Fitting a nanobody to the acetyltransferase YhbS

How can one binder cover exposed leucines while also satisfying the lysines and backbone groups around them? That is the problem posed by this site on the putative N-acetyltransferase YhbS from Marinilabilia salmonicolor, where helices, a strand and loops mix greasy and charged surfaces. All structures and outcomes here are model predictions, and experiments could show something different.

Target sequence: MKGKEIKILQAKDADLKHILFVDKTVFGSNEKADLTARIIKDNAAQPVVTFLAFDDQTAVGYAIFANAEVDGWHQSDHVSILAPLAVIPEYKDSQVNKLLIEEGIKKLKQMGTEMVFTFGNPEYYKKFGFVPEAESFGFAPPATLTNESREKWMVQALTLKGLSKNVGSVVCSESMNKPEFWGL

Starting nanobody: EVQLVESGGGLVRAGGSLRLSCAASLRYTDDPFLEVGWFRQDPGKEREFVAAIFWRDGSTSYPDSVKGRFTISKDNARNAVYLQMNNLKPEDTAVYYCAVTESDPDSSGSHFYWGQGTQVTVSS

A model of the two together, with the target as the first chain:
Amino acid sequence: MKGKEIKILQAKDADLKHILFVDKTVFGSNEKADLTARIIKDNAAQPVVTFLAFDDQTAVGYAIFANAEVDGWHQSDHVSILAPLAVIPEYKDSQVNKLLIEEGIKKLKQMGTEMVFTFGNPEYYKKFGFVPEAESFGFAPPATLTNESREKWMVQALTLKGLSKNVGSVVCSESMNKPEFWGL
Amino acid sequence: EVQLVESGGGLVRAGGSLRLSCAASLRYTDDPFLEVGWFRQDPGKEREFVAAIFWRDGSTSYPDSVKGRFTISKDNARNAVYLQMNNLKPEDTAVYYCAVTESDPDSSGSHFYWGQGTQVTVSS
Repeated sequence: MKGKEIKILQAKDADLKHILFVDKTVFGSNEKADLTARIIKDNAAQPVVTFLAFDDQTAVGYAIFANAEVDGWHQSDHVSILAPLAVIPEYKDSQVNKLLIEEGIKKLKQMGTEMVFTFGNPEYYKKFGFVPEAESFGFAPPATLTNESREKWMVQALTLKGLSKNVGSVVCSESMNKPEFWGL
Repeated sequence: EVQLVESGGGLVRAGGSLRLSCAASLRYTDDPFLEVGWFRQDPGKEREFVAAIFWRDGSTSYPDSVKGRFTISKDNARNAVYLQMNNLKPEDTAVYYCAVTESDPDSSGSHFYWGQGTQVTVSS
């Protein structure tokens, strides 16, 4: 693995090209890149916080944390969804994923976010503090994920209040409510 | 590892008051995300959030079920947190646990620590 000094930056509007480059490299299609661009620009998903990983001048990964709501919660209680998380295959063993997730969670804590959710491989995400089967704690997934394996819908509380049992469906923006966004 | 010791539980009549204490061995007191609080649990039920305070700035949070009746406070010199419970009702009967969330600056994720609990019983 070359370029051991990875830099993590919070993405700005001008950095969208780097996110799309990583998307095309990882997924091989313009359709995923278009979906990613729509979420970043979707007012209903705001605040959206995006981090990019660079090896020198080359974007090698990104993570998007988009705003979501839980039905029945007070509007001042914020939750987020980590999706997508993408890293070019050459960097899978270089801790780029870890750095992206850590910076994102740190930012969410600064913003007062109560909980963060994600969908994916539970064995992978457990090492970053995610707990599988978020629905068993009362947090049903977005509608597009309800037919998926329960263990893939995961949660991490960022505050003590977030550890309370407070049932409700997680509601994401319509941009994220597409099966193709989740790779389904 | 954070050590948490609760005290001050007991038997009280409905409408009465109790004050719980939690002595905590806090380490990262300059961390703006260090949070200390209280949960409660009845036998056979899920743990319920009761109150929390951010150690550095003193901001507090409560669920609606206790807002206006319960007050959390801290004593920086003693590394202690208190829960003042007023106008107690039978439905407040539970084991009350002190809890801490902290982030080690050198690791990822949040860590949560719990005390052994103290019994509060509110009689009719």

Residues are numbered sequentially along each chain, not by an antibody scheme. Substitutions are always in the nanobody, and each round is compared with the parent, the best design up to that point.

1. What follows from E35V + F112V, in CDR1 and CDR3? Predicted affinity is much lower. In the parent, binder E35 rests against target L160 and hydrogen-bonds to its backbone, while binder F112 covers target A157, L160 and L163. Valine can neither make that side-chain bond nor match the ring's reach. Either loss could matter, but the variant cannot be placed reliably on the target.

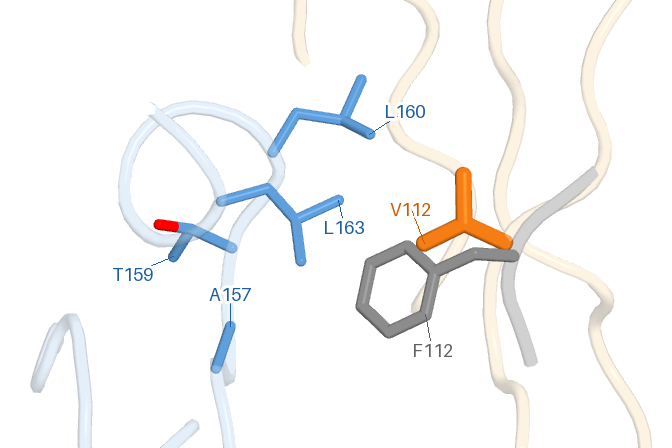
F112V overlaid on the parent's pose near target A157, L160 and L163, with the old side chain gray, the new one orange and target residues blue. Only one of the repeated predictions is pictured each time, with dashes for its possible hydrogen bonds; a bond that most other predictions lack is treated as absent in the text.

2. How does G37K + A52K, in CDR1 and CDR2, fare? The pair is expected to reduce affinity. Binder G37 grazes target L160, and binder A52 lies against it. The new binding geometry is uncertain, but two long, charged side chains plausibly suit a leucine poorly, especially with target K161 next door.

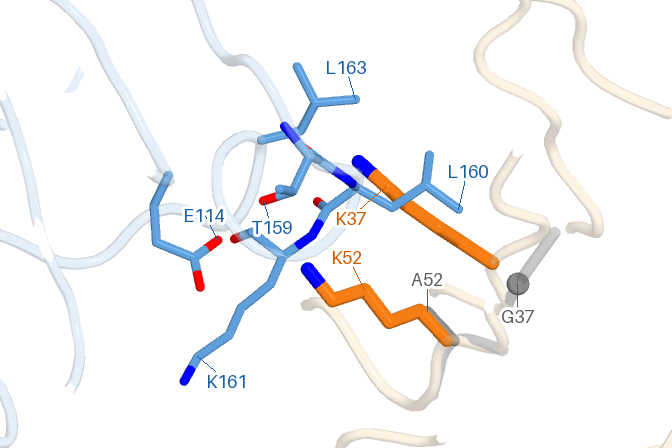
G37K + A52K overlaid on the parent's pose near target L160 and K161.

3. What about V100M + S110D in CDR3? Predicted affinity falls. Binder V100 only brushes target L160, whereas binder S110 hydrogen-bonds to target K109. Aspartate could in principle pair with that lysine, yet no dependable complex emerges to show it, and the methionine may equally be responsible.

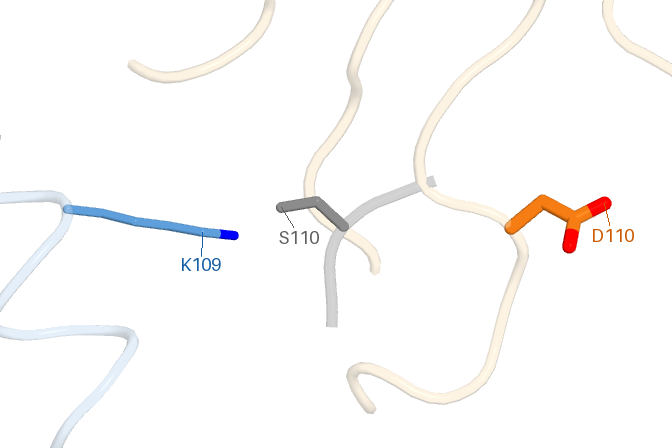
S110D overlaid on the parent's pose beside target K109.

4. Where does F33Y + S103R, in CDR1 and CDR3, lead? It is expected to reduce affinity sharply. Binder F33 leans on target K109 and Q110, and binder S103 hydrogen-bonds to the same lysine. Arginine would put a positive charge where an acceptor was, a likely conflict, although the new contacts are unresolved and the tyrosine is not tested separately.

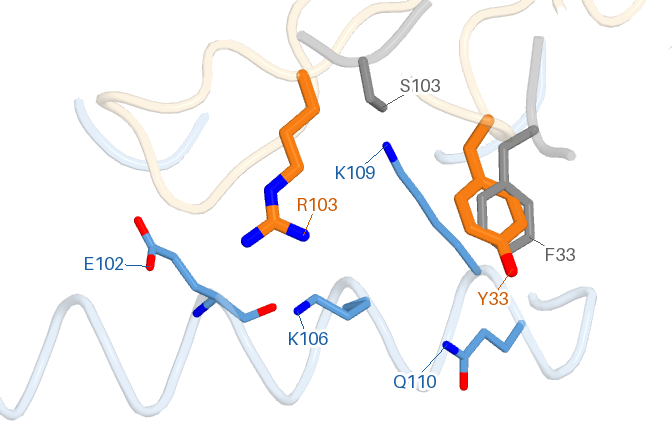
F33Y + S103R with target E102, K106, K109 and Q110.

5. What does G37R do on its own? Predicted affinity is lower. The parent's glycine sits at the edge of target L160, and the arginine variant has no trustworthy placement. There may be too little room here for a long side chain.

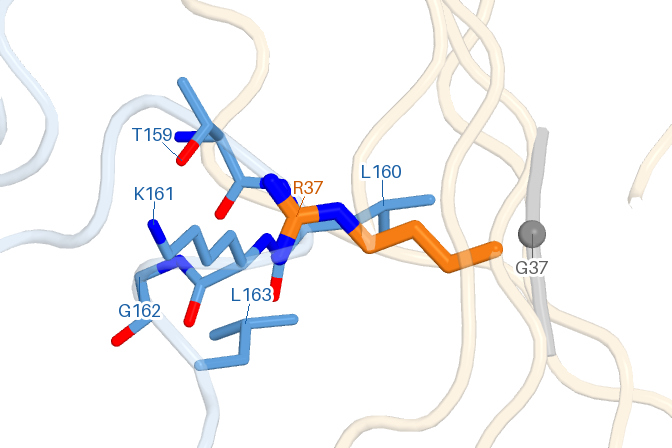
G37R overlaid on the parent's pose near target T159, L160 and K161.

6. How does CDR3 respond to S108N + S110K? These substitutions are expected to reduce affinity. Binder S108 touches and hydrogen-bonds to target E102, while binder S110 bonds to target K109. What replaces these contacts is unclear, though a lysine facing another lysine could bring repulsion in place of a hydrogen bond.

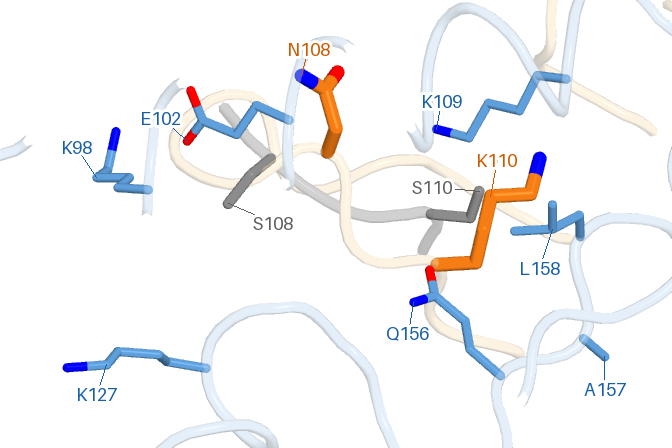
S108N + S110K with target E102, K109 and K127.

7. What happens with E35Q in CDR1? Predicted affinity is higher, and this variant becomes the parent. Glutamine keeps both the contact with target L160 and the hydrogen bond to its backbone, and binder S108 gains a contact with target I105. A neutral amide probably costs less to bury beside a leucine than a carboxylate does, and it can donate hydrogen bonds as well as accept them.

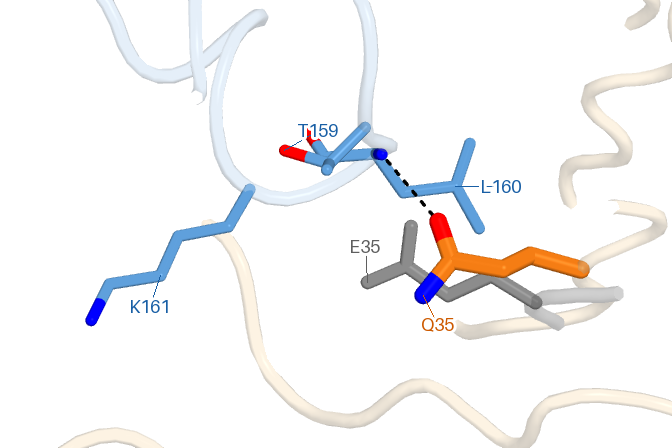
E35Q beside target T159, L160 and K161.

8. What is the effect of G37N? Predicted affinity drops steeply. Glycine's light touch on target L160 gives way to an uncertain arrangement. Asparagine is neutral and shorter than arginine, so charge and length alone seem unable to explain this position; tight space or a need for glycine's backbone freedom could.

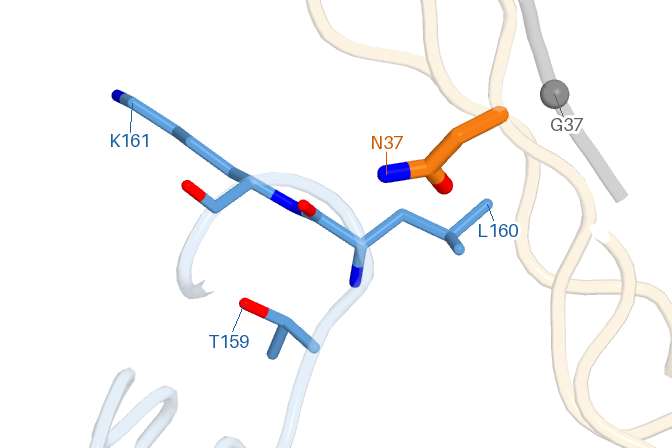
G37N overlaid on the parent's pose near target T159, L160 and K161.

9. How does S107H in CDR3 compare with the parent? It is expected to reduce affinity. The serine skims target E102 and K127, while histidine skims E102 and K106 instead. Binder S108 also loses its contact with target I105, suggesting that the ring shifts the loop without gaining a firm hold itself.

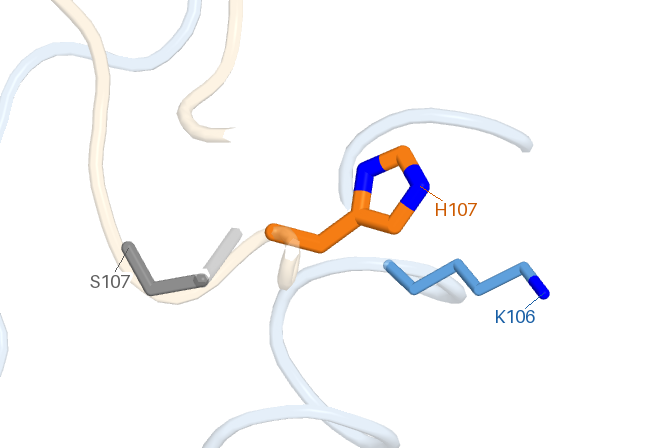
S107H beside target K106, with the parent laid onto the new pose.

10. What comes of G37E + S108N? Predicted affinity is far lower. Binder G37 borders target L160, and binder S108 lies against target E102 and I105 while its backbone bonds to target K109. The variant's contacts cannot be established. Earlier substitutions of G37 make crowding a reasonable suspect, but the asparagine may contribute too.

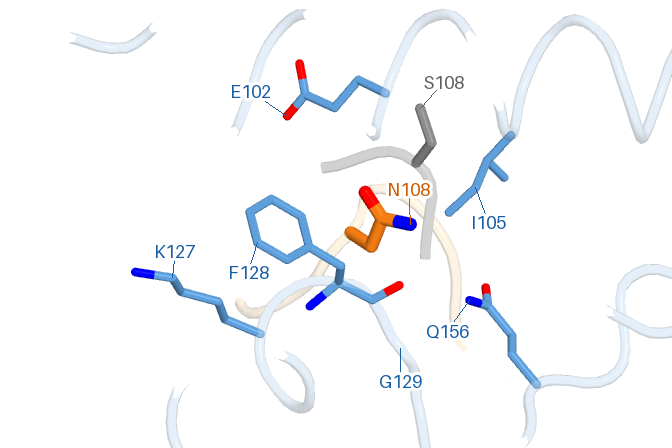
S108N overlaid on the parent's pose near target E102, I105 and K127.

11. What does S61R + S107M, in CDR2 and CDR3, bring? The combination is expected to reduce affinity. Both serines are peripheral, with binder S61 near target K161 and binder S107 near target E102 and K127. Arginine might be repelled by K161, but these faint contacts and an uncertain new complex leave the result unexplained.

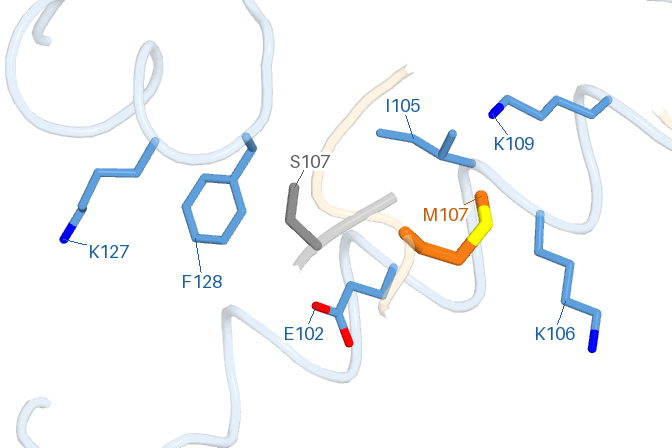
S107M with target E102, K106 and K127.

12. What results from V36F in CDR1? Predicted affinity declines. The valine makes only marginal contact with target L160, and the variant's position on the target is unsettled. This valine probably faces the nanobody's core, where a ring could disturb neighbouring interface residues.

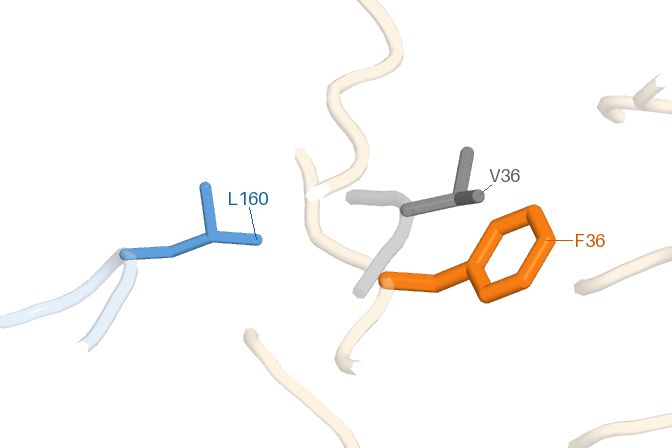
V36F near target L160.

13. How does G37P turn out? A large reduction in affinity is expected. The glycine just reaches target L160, whereas the proline variant yields no credible complex. Proline adds bulk, restricts the backbone and removes its amide hydrogen, which fits the inference that this position needs glycine's small size or flexibility.

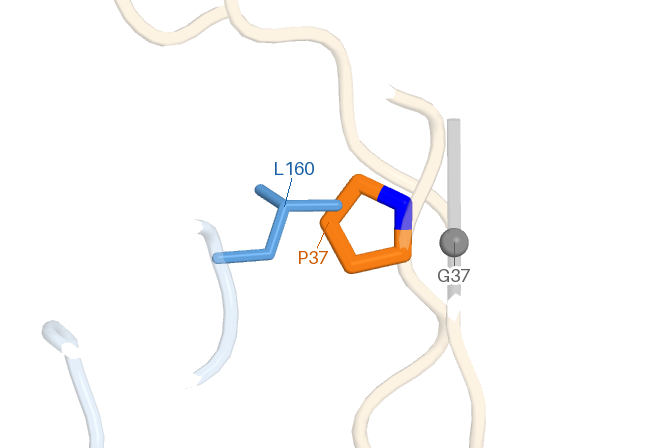
G37P overlaid on the parent's pose near target L160.

14. What follows from Y28N + F54Y, in CDR1 and CDR2? The pair is expected to enhance affinity, and both substitutions are carried forward. Binder position 28 has no consistent target contact before or after, while the new Y54 just reaches target T159. Binder G109 gains a backbone hydrogen bond to target K109 as binder S103 loses its bond to that lysine. This exchange does not clearly explain the gain, and neither substitution can be credited alone.

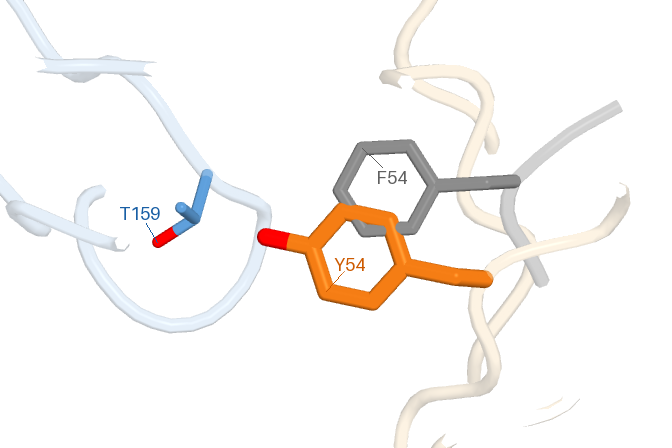
F54Y near target T159.

15. What does T101A + G109R do in CDR3? Predicted affinity rises, making this the new parent. Alanine retains threonine's contact with target L160. Binder position 109 trades its backbone bond to target K109 for arginine's contacts with target F128 and G129. Binder S103 recovers its bond to target K109, and binder F112 adds a contact with target T159. The arginine may help by covering new surface and the alanine by removing a hydroxyl beside the leucine, but their shares are unknown.

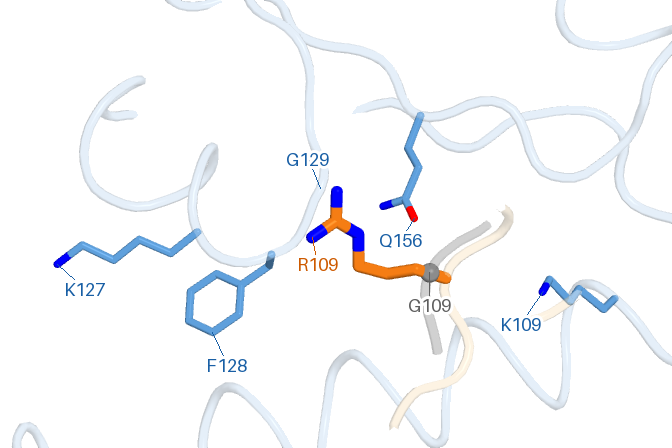
G109R with target K109, F128 and G129.

16. How does V36F + A101L fare? Predicted affinity is lower. Binder F36 only grazes target L160, as valine did, while binder L101 touches both T159 and L160. Binder F33 and S107 gain contacts with target K106, but binder D106 comes close to the like-charged target E102. Three interactions vanish: binder S108's backbone bond to target K109, binder R109's contact with target G129, and binder F112's with target T159. The added bulk seems to displace CDR3, though V36F was already unfavorable alone, so the leucine's role is uncertain.

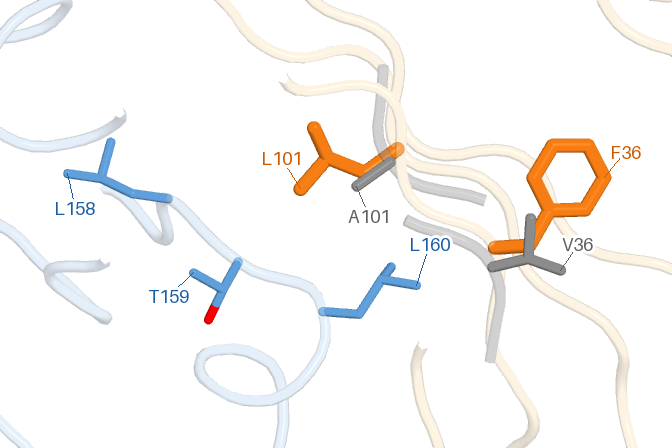
V36F + A101L with target L158, T159 and L160.

17. What about S108G + S110Y? These are expected to reduce affinity greatly. In the parent, binder S108 nestles against target E102, I105 and K106, bonding to the E102 backbone and, through its own backbone, to target K109. Binder S110 bonds to target K109 and the L158 backbone. The variant cannot be positioned with confidence, but deleting one hydroxyl and moving the other out on a ring would plausibly dismantle this network.

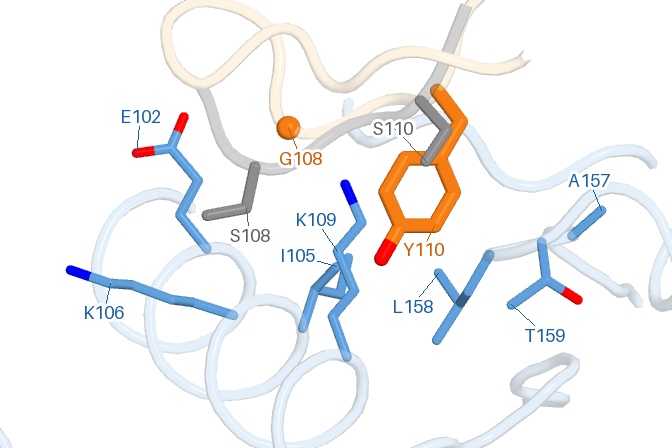
S108G + S110Y overlaid on the parent's pose near target E102, K109 and L158.

18. What is the effect of A101W? Predicted affinity is much lower. Alanine sits directly against target L160, and no reliable arrangement is found for tryptophan. Since threonine and alanine both fit and leucine still makes contact, the indole probably exceeds the available space.

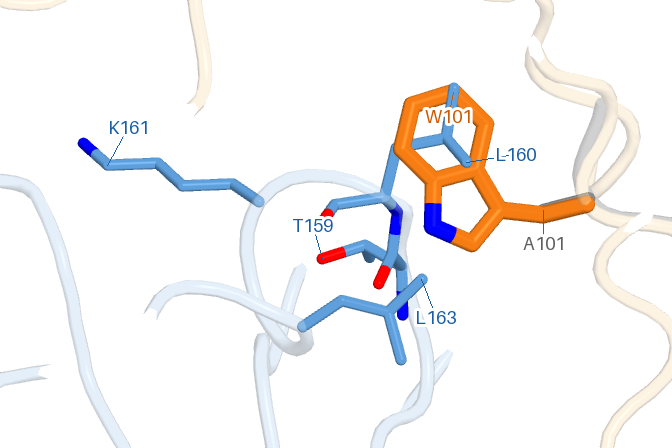
A101W overlaid on the parent's pose near target T159, L160 and L163.

The best design overall comes from round 15 and carries Y28N + E35Q + F54Y + T101A + G109R. Its interface is modelled with confidence, and its predicted affinity is far higher than that of the starting nanobody.

Final nanobody: EVQLVESGGGLVRAGGSLRLSCAASLRNTDDPFLQVGWFRQDPGKEREFVAAIYWRDGSTSYPDSVKGRFTISKDNARNAVYLQMNNLKPEDTAVYYCAVAESDPDSSRSHFYWGQGTQVTVSS

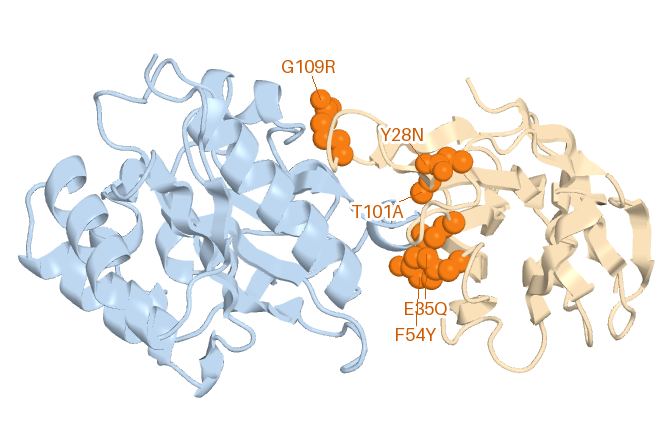
The whole final complex, with the target pale blue, the binder pale orange and side chains that differ from the start as orange spheres.

What does this target want from a binder? The predictions favor enclosing target L160 and L163 with aromatic residues, here binder F39, F49, F112 and W114, with small side chains at binder positions 52 and 101 and a neutral Q35 bonding to the L160 backbone. Along the helix bearing target E102 and K109, they favor compact hydrogen-bonding serines at binder positions 103, 108 and 110, flanked by F33, although these were only changed in pairs. At the edges, binder R109 covers target F128 and G129, binder E46 forms a salt bridge with target K165, and binder D64 hydrogen-bonds to target H74; the last two were never varied.

The predictions argue against replacing binder G37, against phenylalanine at 36 or tryptophan at 101, and against enlarging S107. More tentatively, they disfavor positive side chains facing target K109 or K161.